Designing an antibody Fv against a cupin protein

The target is a Cupin type-2 domain-containing protein from Eubacteriales: MLNRAKEQKTDIIEHLRGGEGTVIRKTLLAPGDSFGKFKMCAVLTLEPGCTIGEHAHMPDAEFCWLLEGELVIADGGAEHTVYPGDAWICGGGDSHYTKNCSDKNAVFLAIVTE

The starting Fv, numbered sequentially along each chain, is: VH: QVQLVQSGAEVKKPGASVKVSCKASGYNFATSVISWVRQAPGQGLEWMGVIYGSSTPTYAQKLQGRVTMTTDTSTSTAYMELRSLRSDDTAVYYCARQNRGAMDVWGQGTTVTVSS VL: DIQMTQSPSSLSASVGDRVTITCRASEDVEKDLSWYQQKPGKAPKLLIYAASYLQTGVPSRFSGSGSGTDFTLTISSLQPEDFATYYCQQSYSRKTFGQGTKLEIK

The two are predicted to dock like this:
């Protein structure tokens, strides 16, 4: 199955997970298009000052891979700045949050699977 | 043992400000997520906002512009300041640690009374 | 903001009864729903997170179910200590509490 870039749905989500500002979500594969393997497969954009609020992954996991900009993530009891090419994952009953504390858009791939 | 201990009761006049403290102990505060909730006498719970780590609060729409939430990581303390107080701001104010999207540990509450 | 409506607003029940409280969201909140118990003069206590997960130390007679817009808290056999006010809260977009359900002894 091929999803062309211009056919991909874009959603604007306000205050996602209790966060600040908006998340621009471009869905790469709808859940039905992944044979039930992905709950979400999308590219997310956080503009400067936007966040995704704290939330858990149970029983699922979320894989993330940064494409552009920079983000601050919570992992292992600390905040980390991540840069393009960095990857992170949250699952196993853990929770996380994500912040764009920079003056540039941050763009990352996100895949949620069970 | 995880605890949140809040500052004592306050009596204020309309137009004043109040700043409530919430000191955390028994866990790693560095990535702590603290929500603030208030409850007017005889009323339900009202979420006021949340702060992630040392920055980046998100406030309830109703309170936008009147509330400031901060943290001090060196003292493991969260703060909530509410300005331009009105009589309908009379309530018990709670801080709570957020974990897994929910408020799993609560402070004891701080009564704020706004009266002439 | 997403509105949360609880039903009923109050109910009377006897020790040993099965009680069901519902919570409806005005928009899809996935499973970002928690339930709290509050007794007079006390801080709320978390019962259920992520719609259906029991918080550590909460008795197994409490259970939660639902996703999307419709959620249920069930107490399978009421105990004397369960008479309280119950709140749901969504955490999908900002956070919003329901108006509460007061559970009284019959």
């Amino acid at each position: 199955m091929l999803n062309r870039a211009k056919e991909q749905k874009t959603d604007i989500i306000e205050h996602l997970r209790g966060g600040e500002g908006t998340v621009i979500r471009k869905t790469l594969l709808a859940p039905g298009d992944s044979f039930g393997k992905f709950k979400m497969c999308a590219v997310l954009t956080l503009e400067p000052g936007c966040t995704i609020g704290e939330h858990a992954h149970m029983p699922d996991a979320e894989f993330c891979w940064l494409l552009e900009g920079e983000l601050v993530i919570a992992d292992g009891g600390a905040e980390h700045t991540v840069y393009p090419g960095d990857a992170w994952i949250c699952g196993g009953g853990d929770s996380h949050y994500t912040k764009n504390c920079s003056d540039k858009n941050a763009v990352f791939l996100a895949i949620v699977t069970e | 043992q995880v605890q949140l201990v809040q500052s004592g009761a306050e009596v204020k006049k309309p137009g004043a400000s109040v700043k409530v403290s919430c000191k955390a102990s028994g866990y790693n505060f560095a990535t702590s997520v603290i929500s603030w909730v208030r409850q007017a006498p005889g009323q339900g719970l009202e979420w006021m906002g949340v702060i992630y780590g040392s920055s980046t609060p998100t406030y309830a729409q109703k309170l936008q512009g009147r509330v400031t939430m901060t943290t001090d990581t060196s003292t493991s303390t969260a703060y909530m300041e509410l300005r331009s107080l009105r009589s309908d701001d009379t309530a018990v104010y709670y801080c709570a640690r957020q974990n897994r999207g929910a408020m799993d540990v609560w402070g004891q509450g701080t009564t704020v009374t706004v009266s002439s | 903001d997403i509105q949360m409506t609880q039903s009923p607003s109050s109910l009377s029940a006897s020790v040993g009864d099965r009680v069901t409280i519902t919570c409806r969201a005005s928009e899809d909140v996935e499973k970002d729903l928690s339930w709290y118990q509050q007794k007079p003069g006390k801080a709320p206590k978390l019962l259920i997170y992520a719609a259906s997960y029991l918080q550590t130390g909460v008795p197994s007679r409490f259970s939660g179910s639902g996703s999307g817009t419709d959620f249920t808290l069930t107490i399978s056999s009421l105990q004397p200590e369960d008479f309280a006010t119950y709140y749901c809260q969504q955490s999908y977009s900002r956070k919003t509490f329901g108006q509460g359900t007061k559970l009284e002894i019959k």

Nothing here was measured: all structures and all effects on binding are a model's predictions.

What does VH T56S do in the first round?

Prediction: Predicted affinity increases, and the substitution enters the baseline. This CDR-H2 residue gives up its contact with target Thr51 and rests against target Lys99 instead. Losing a methyl group may let it settle closer to the lysine.

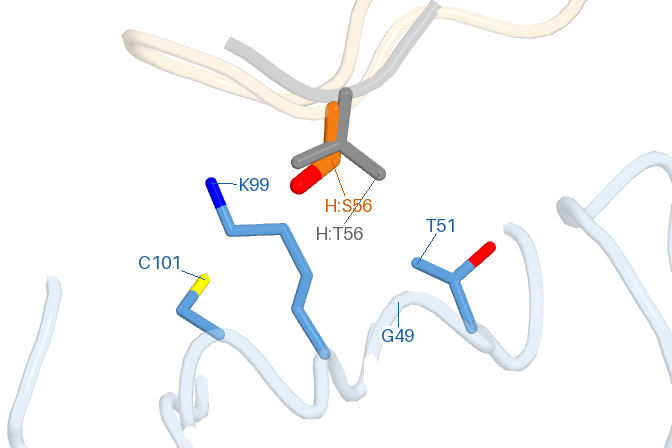
VH T56S near target Thr51 and Lys99, with the old side chain gray, the new one orange and target residues blue. Dashes in these pictures mark polar contacts in a single prediction; the discussion ignores those that don't recur across predictions.

What about the opposite exchange nearby, VH S54T?

Prediction: Predicted binding is about the same, so VH Ser54 stays. Serine hydrogen-bonds to target Glu79, whereas threonine only grazes Glu79 and Lys99. A new hydrogen bond from VH Tyr52 to the backbone of target Arg17 may offset the loss.

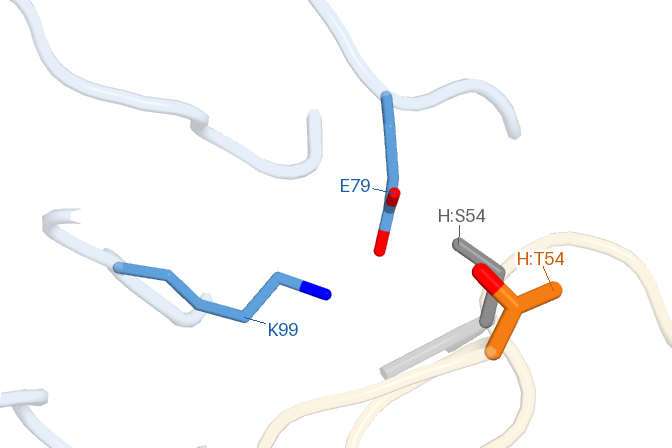
VH S54T beside target Glu79 and Lys99.

How does VL S93E affect CDR-L3?

Prediction: Predicted affinity hardly moves, and the baseline stands. Serine's hydrogen bond to the backbone of target Glu14 gives way to a backbone-to-backbone bond with target Gly18. The added carboxylate finds no partner.

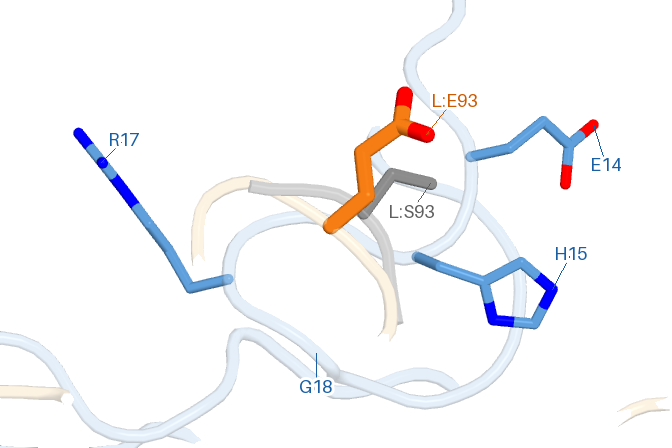
VL S93E with target Glu14, His15, Arg17 and Gly18.

What happens with VH Y52R in CDR-H2?

Prediction: Predicted binding is far weaker, and the substitution is dropped. Tyrosine lies against target Gly53, Glu54 and Tyr97 and hydrogen-bonds to the target backbone at Gly18. With arginine, the model cannot place the binder reliably. A flat ring probably suits this spot better than a long, charged chain.

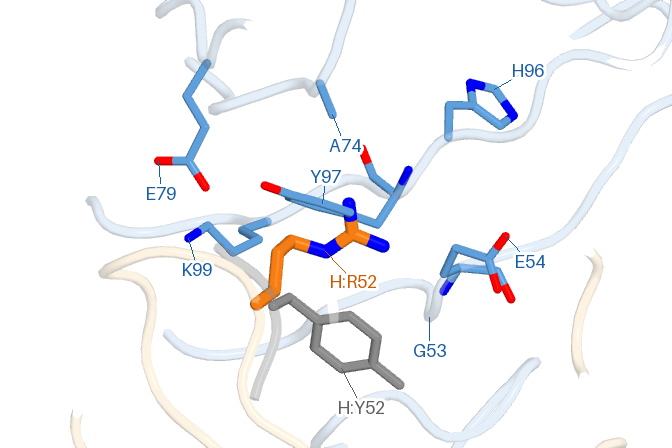
VH Y52R laid onto the earlier design's pose, near target Gly53, Glu54, Tyr97 and Lys99.

What follows from VL S93G?

Prediction: Predicted affinity increases sharply, and glycine joins the baseline. The bond to target Glu14 is again exchanged for a backbone bond with target Gly18, while VL Arg94 loses a hydrogen bond to target His15. Glutamate makes the same Gly18 bond without benefit, so that bond alone cannot explain the gain. Glycine may let the loop adopt the required shape with less strain.

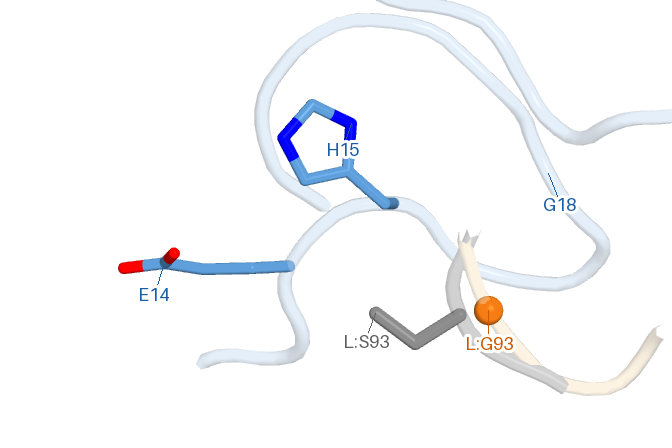
VL S93G with target Glu14, His15 and Gly18.

How do VH R100K and VL G93N fare together?

Prediction: The pair makes predicted binding weaker and is set aside. In CDR-H3, lysine keeps arginine's contacts with target Glu54, Ala56 and Gly93. VL Asn93 retains the bond to target Gly18 and touches target His15, to which VL Arg94 regains its hydrogen bond, but VL Tyr92 loses contact with target Leu16. This round alone cannot separate the two substitutions.

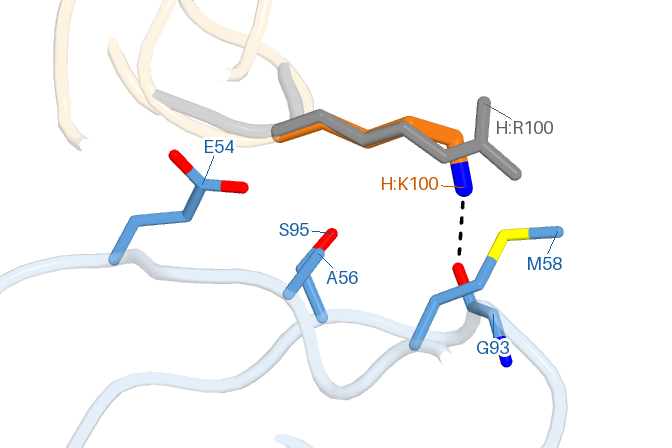
VH R100K with target Glu54, Ala56, Met58 and Gly93.

And VH R100K by itself?

Prediction: There is no clear change in predicted affinity, so arginine remains. Lysine preserves the backbone bond to target Glu54, the contact with Ala56 and the hydrogen bond to the target's Gly93 backbone, and also touches Met58. Either long, basic side chain seems to serve, which points to VL G93N as the likely cost in the previous round.

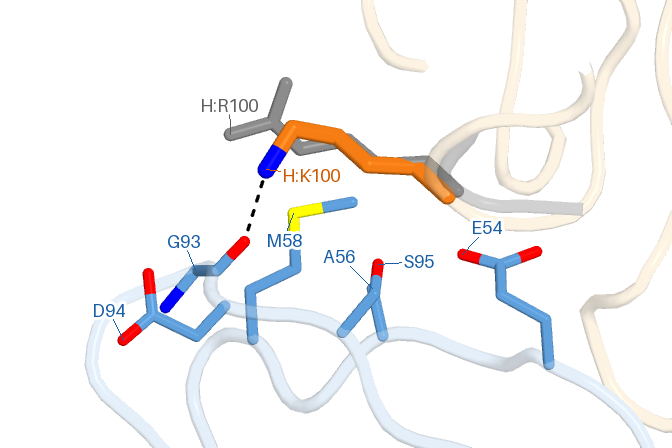
VH R100K alone, with target Glu54, Ala56, Met58 and Gly93.

Does VH A30G matter in CDR-H1?

Prediction: Predicted binding is essentially unchanged, and alanine is kept. It only brushes target Gly77, Glu79 and Tyr97, and glycine still brushes the first two. The methyl group apparently contributes little.

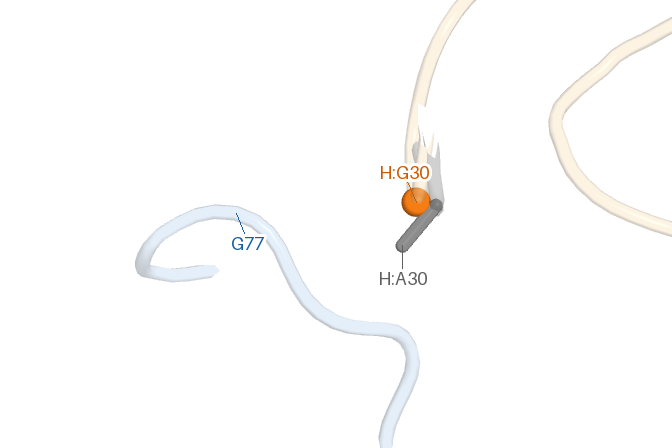
VH A30G near target Gly77.

What is the effect of VH R100I?

Prediction: Predicted affinity decreases steeply, leaving the baseline as it is. Isoleucine keeps the backbone bond to target Glu54 but loses both the Ala56 contact and the hydrogen bond to target Gly93. VH Asn99 gains a bond to target Ser95, evidently too little to compensate. Unlike arginine and lysine, this branched, nonpolar side chain lacks the reach and the hydrogen-bond donor that the site seems to need.

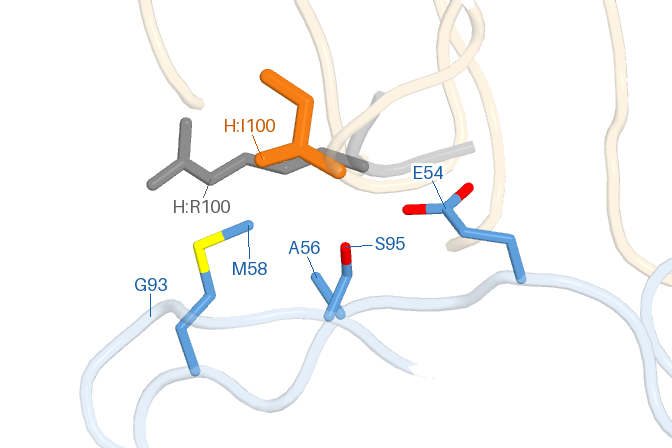
VH R100I with target Glu54, Ala56, Gly93 and Ser95.

What comes of pairing VH Y52H with VL Y92F?

Prediction: Predicted binding is stronger, and both pass into the baseline. Histidine keeps the ring contacts with target Gly53, Glu54 and Tyr97 and the backbone bond to Lys99, but hydrogen-bonds to the target backbone at Glu54 instead of Gly18. Phenylalanine retains tyrosine's contacts with target Leu16 and Arg17, suggesting the hydroxyl is dispensable. Elsewhere, VH Thr58 gains a bond to the backbone of target Gly19, and VH Ser54 loses its bond to target Glu79. Neither substitution can be credited alone.

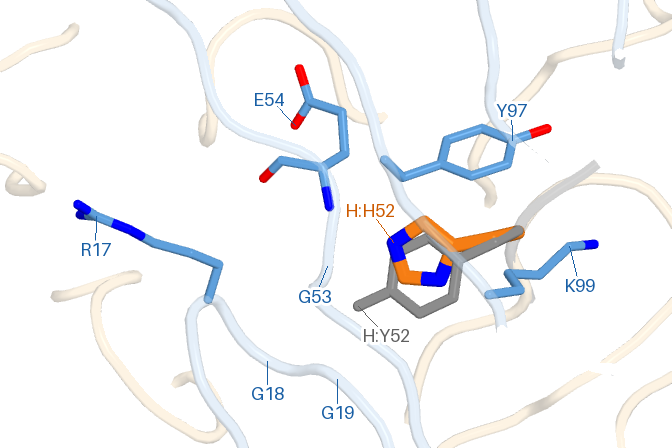
VH Y52H with target Gly18, Gly53, Glu54, Tyr97 and Lys99.

How does the design respond to VH T58N with VL D32N?

Prediction: A large decrease in predicted affinity rules the pair out. In CDR-H2, asparagine still touches the target's Gly18 to Glu20 loop and bonds to Glu20, but loses threonine's hydrogen bonds to the Gly19 and Glu20 backbone. In CDR-L1, the salt bridge to target Arg17 becomes a neutral hydrogen bond. VL Phe92 also slips off target Leu16. Either substitution, or both, could be responsible.

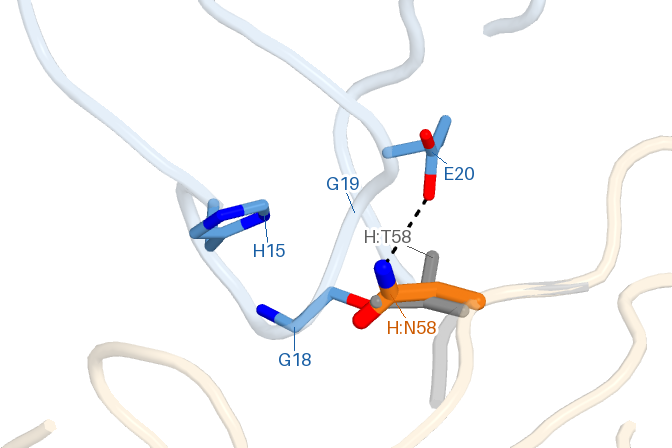
VH T58N with target Gly18, Gly19 and Glu20.

What does VH Q98K do in CDR-H3?

Prediction: Predicted binding is weaker, so glutamine stays. Its amide hydrogen-bonds to both the backbone and the side chain of target Glu54. Lysine replaces these bonds with a salt bridge, and VH Arg100 loses its bond to target Gly93. The amide's fit appears to be worth more than an opposite charge.

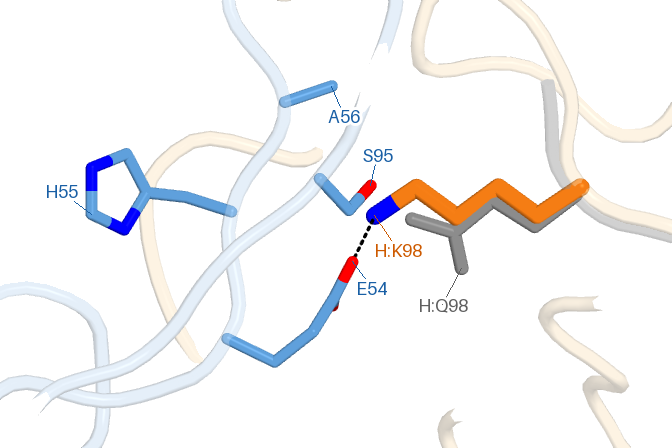
VH Q98K near target Glu54, His55 and Ala56, with the old binder laid onto the new pose.

Where does VL D32E leave the design?

Prediction: Predicted affinity holds about level, and aspartate is retained. Both acids lie against target Arg17 and form a salt bridge with it, so the extra length seems to be tolerated as long as the charge remains.

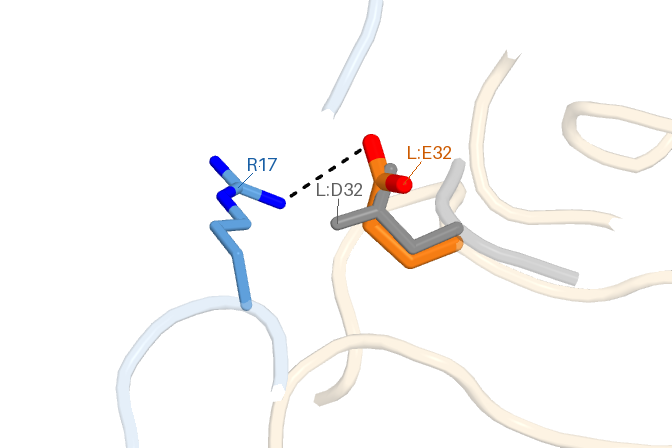
VL D32E beside target Arg17.

What about VH H52Y together with VH N99R?

Prediction: Predicted affinity decreases, and neither is carried forward. Tyrosine returns to bonding with the backbone of target Gly18 rather than Glu54. In CDR-H3, asparagine skims target Glu54 and Ser95, while arginine skims only Glu54 and forms no salt bridge. The result fits a preference for histidine at VH 52, but the arginine could also be to blame.

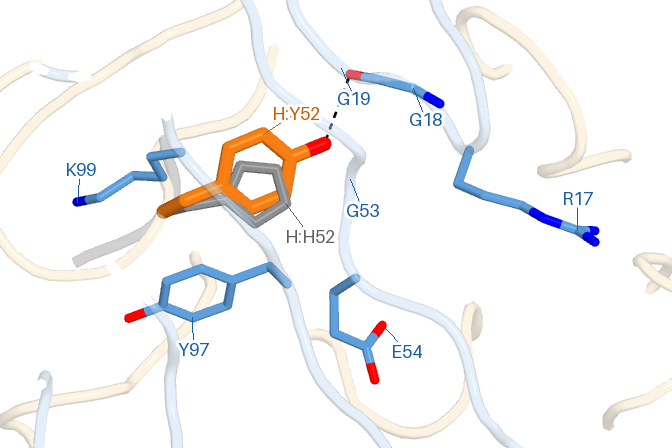
VH H52Y with target Gly18, Gly53, Glu54 and Tyr97.

How does VH V33R play out in CDR-H1?

Prediction: Much weaker binding is predicted, and valine stays. It nestles against target Glu54 and Tyr97, whereas the arginine variant yields no trustworthy docked structure. Despite the nearby acid, there is probably too little room for so long a side chain.

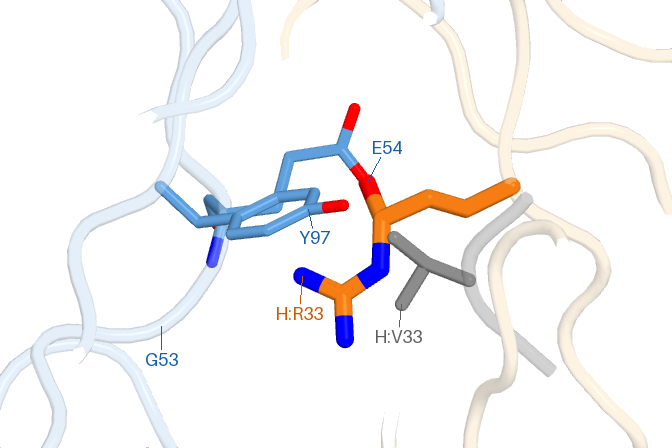
VH V33R near target Gly53, Glu54 and Tyr97.

What does VH G101P change in CDR-H3?

Prediction: Predicted binding is weaker, and the baseline keeps glycine. Its backbone hydrogen-bonds to target Glu54, while proline merely presses against that residue, probably because it has no backbone NH to donate. VL Phe92 also loses contact with target Leu16.

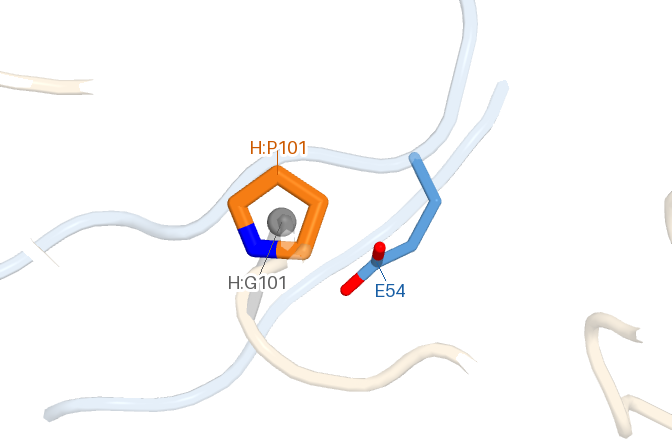
VH G101P beside target Glu54.

The best design overall carries VH Y52H and T56S with VL Y92F and S93G. Its modelled interface is confident, and its predicted binding is far stronger than that of the starting Fv.

Its sequence is: VH: QVQLVQSGAEVKKPGASVKVSCKASGYNFATSVISWVRQAPGQGLEWMGVIHGSSSPTYAQKLQGRVTMTTDTSTSTAYMELRSLRSDDTAVYYCARQNRGAMDVWGQGTTVTVSS VL: DIQMTQSPSSLSASVGDRVTITCRASEDVEKDLSWYQQKPGKAPKLLIYAASYLQTGVPSRFSGSGSGTDFTLTISSLQPEDFATYYCQQSFGRKTFGQGTKLEIK

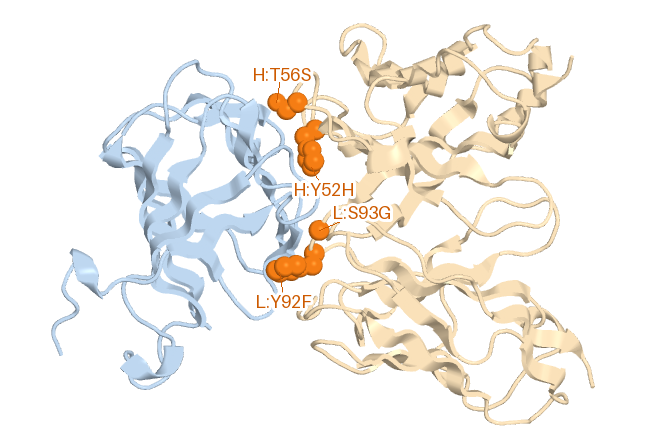
The final complex, with the target pale blue, the binder pale orange and side chains that differ from the start as orange spheres.

What, then, does this target want from a binder?

Around target Glu54 and Tyr97, the predictions favor a close fit: compact valine at VH 33, a ring such as histidine at VH 52, glutamine's amide at VH 98 and glycine's free backbone NH at VH 101. VH 100 needs a long, basic side chain, arginine or lysine, to reach target Gly93. Beside target Lys99, serine is preferred to threonine at VH 56.

Along the target's His15 to Glu20 loop, they favor glycine at VL 93, the largest single predicted gain, and retain an aromatic ring at VL 92. An acid at VL 32 and threonine at VH 58 are best kept, although their loss is tested only jointly.

The predictions argue against arginine at VH 33 or 52, lysine at VH 98, isoleucine at VH 100 and proline at VH 101. Adding positive charge near target Glu54 brings no predicted gain in any round that tries it; shape and hydrogen-bond geometry appear to matter more.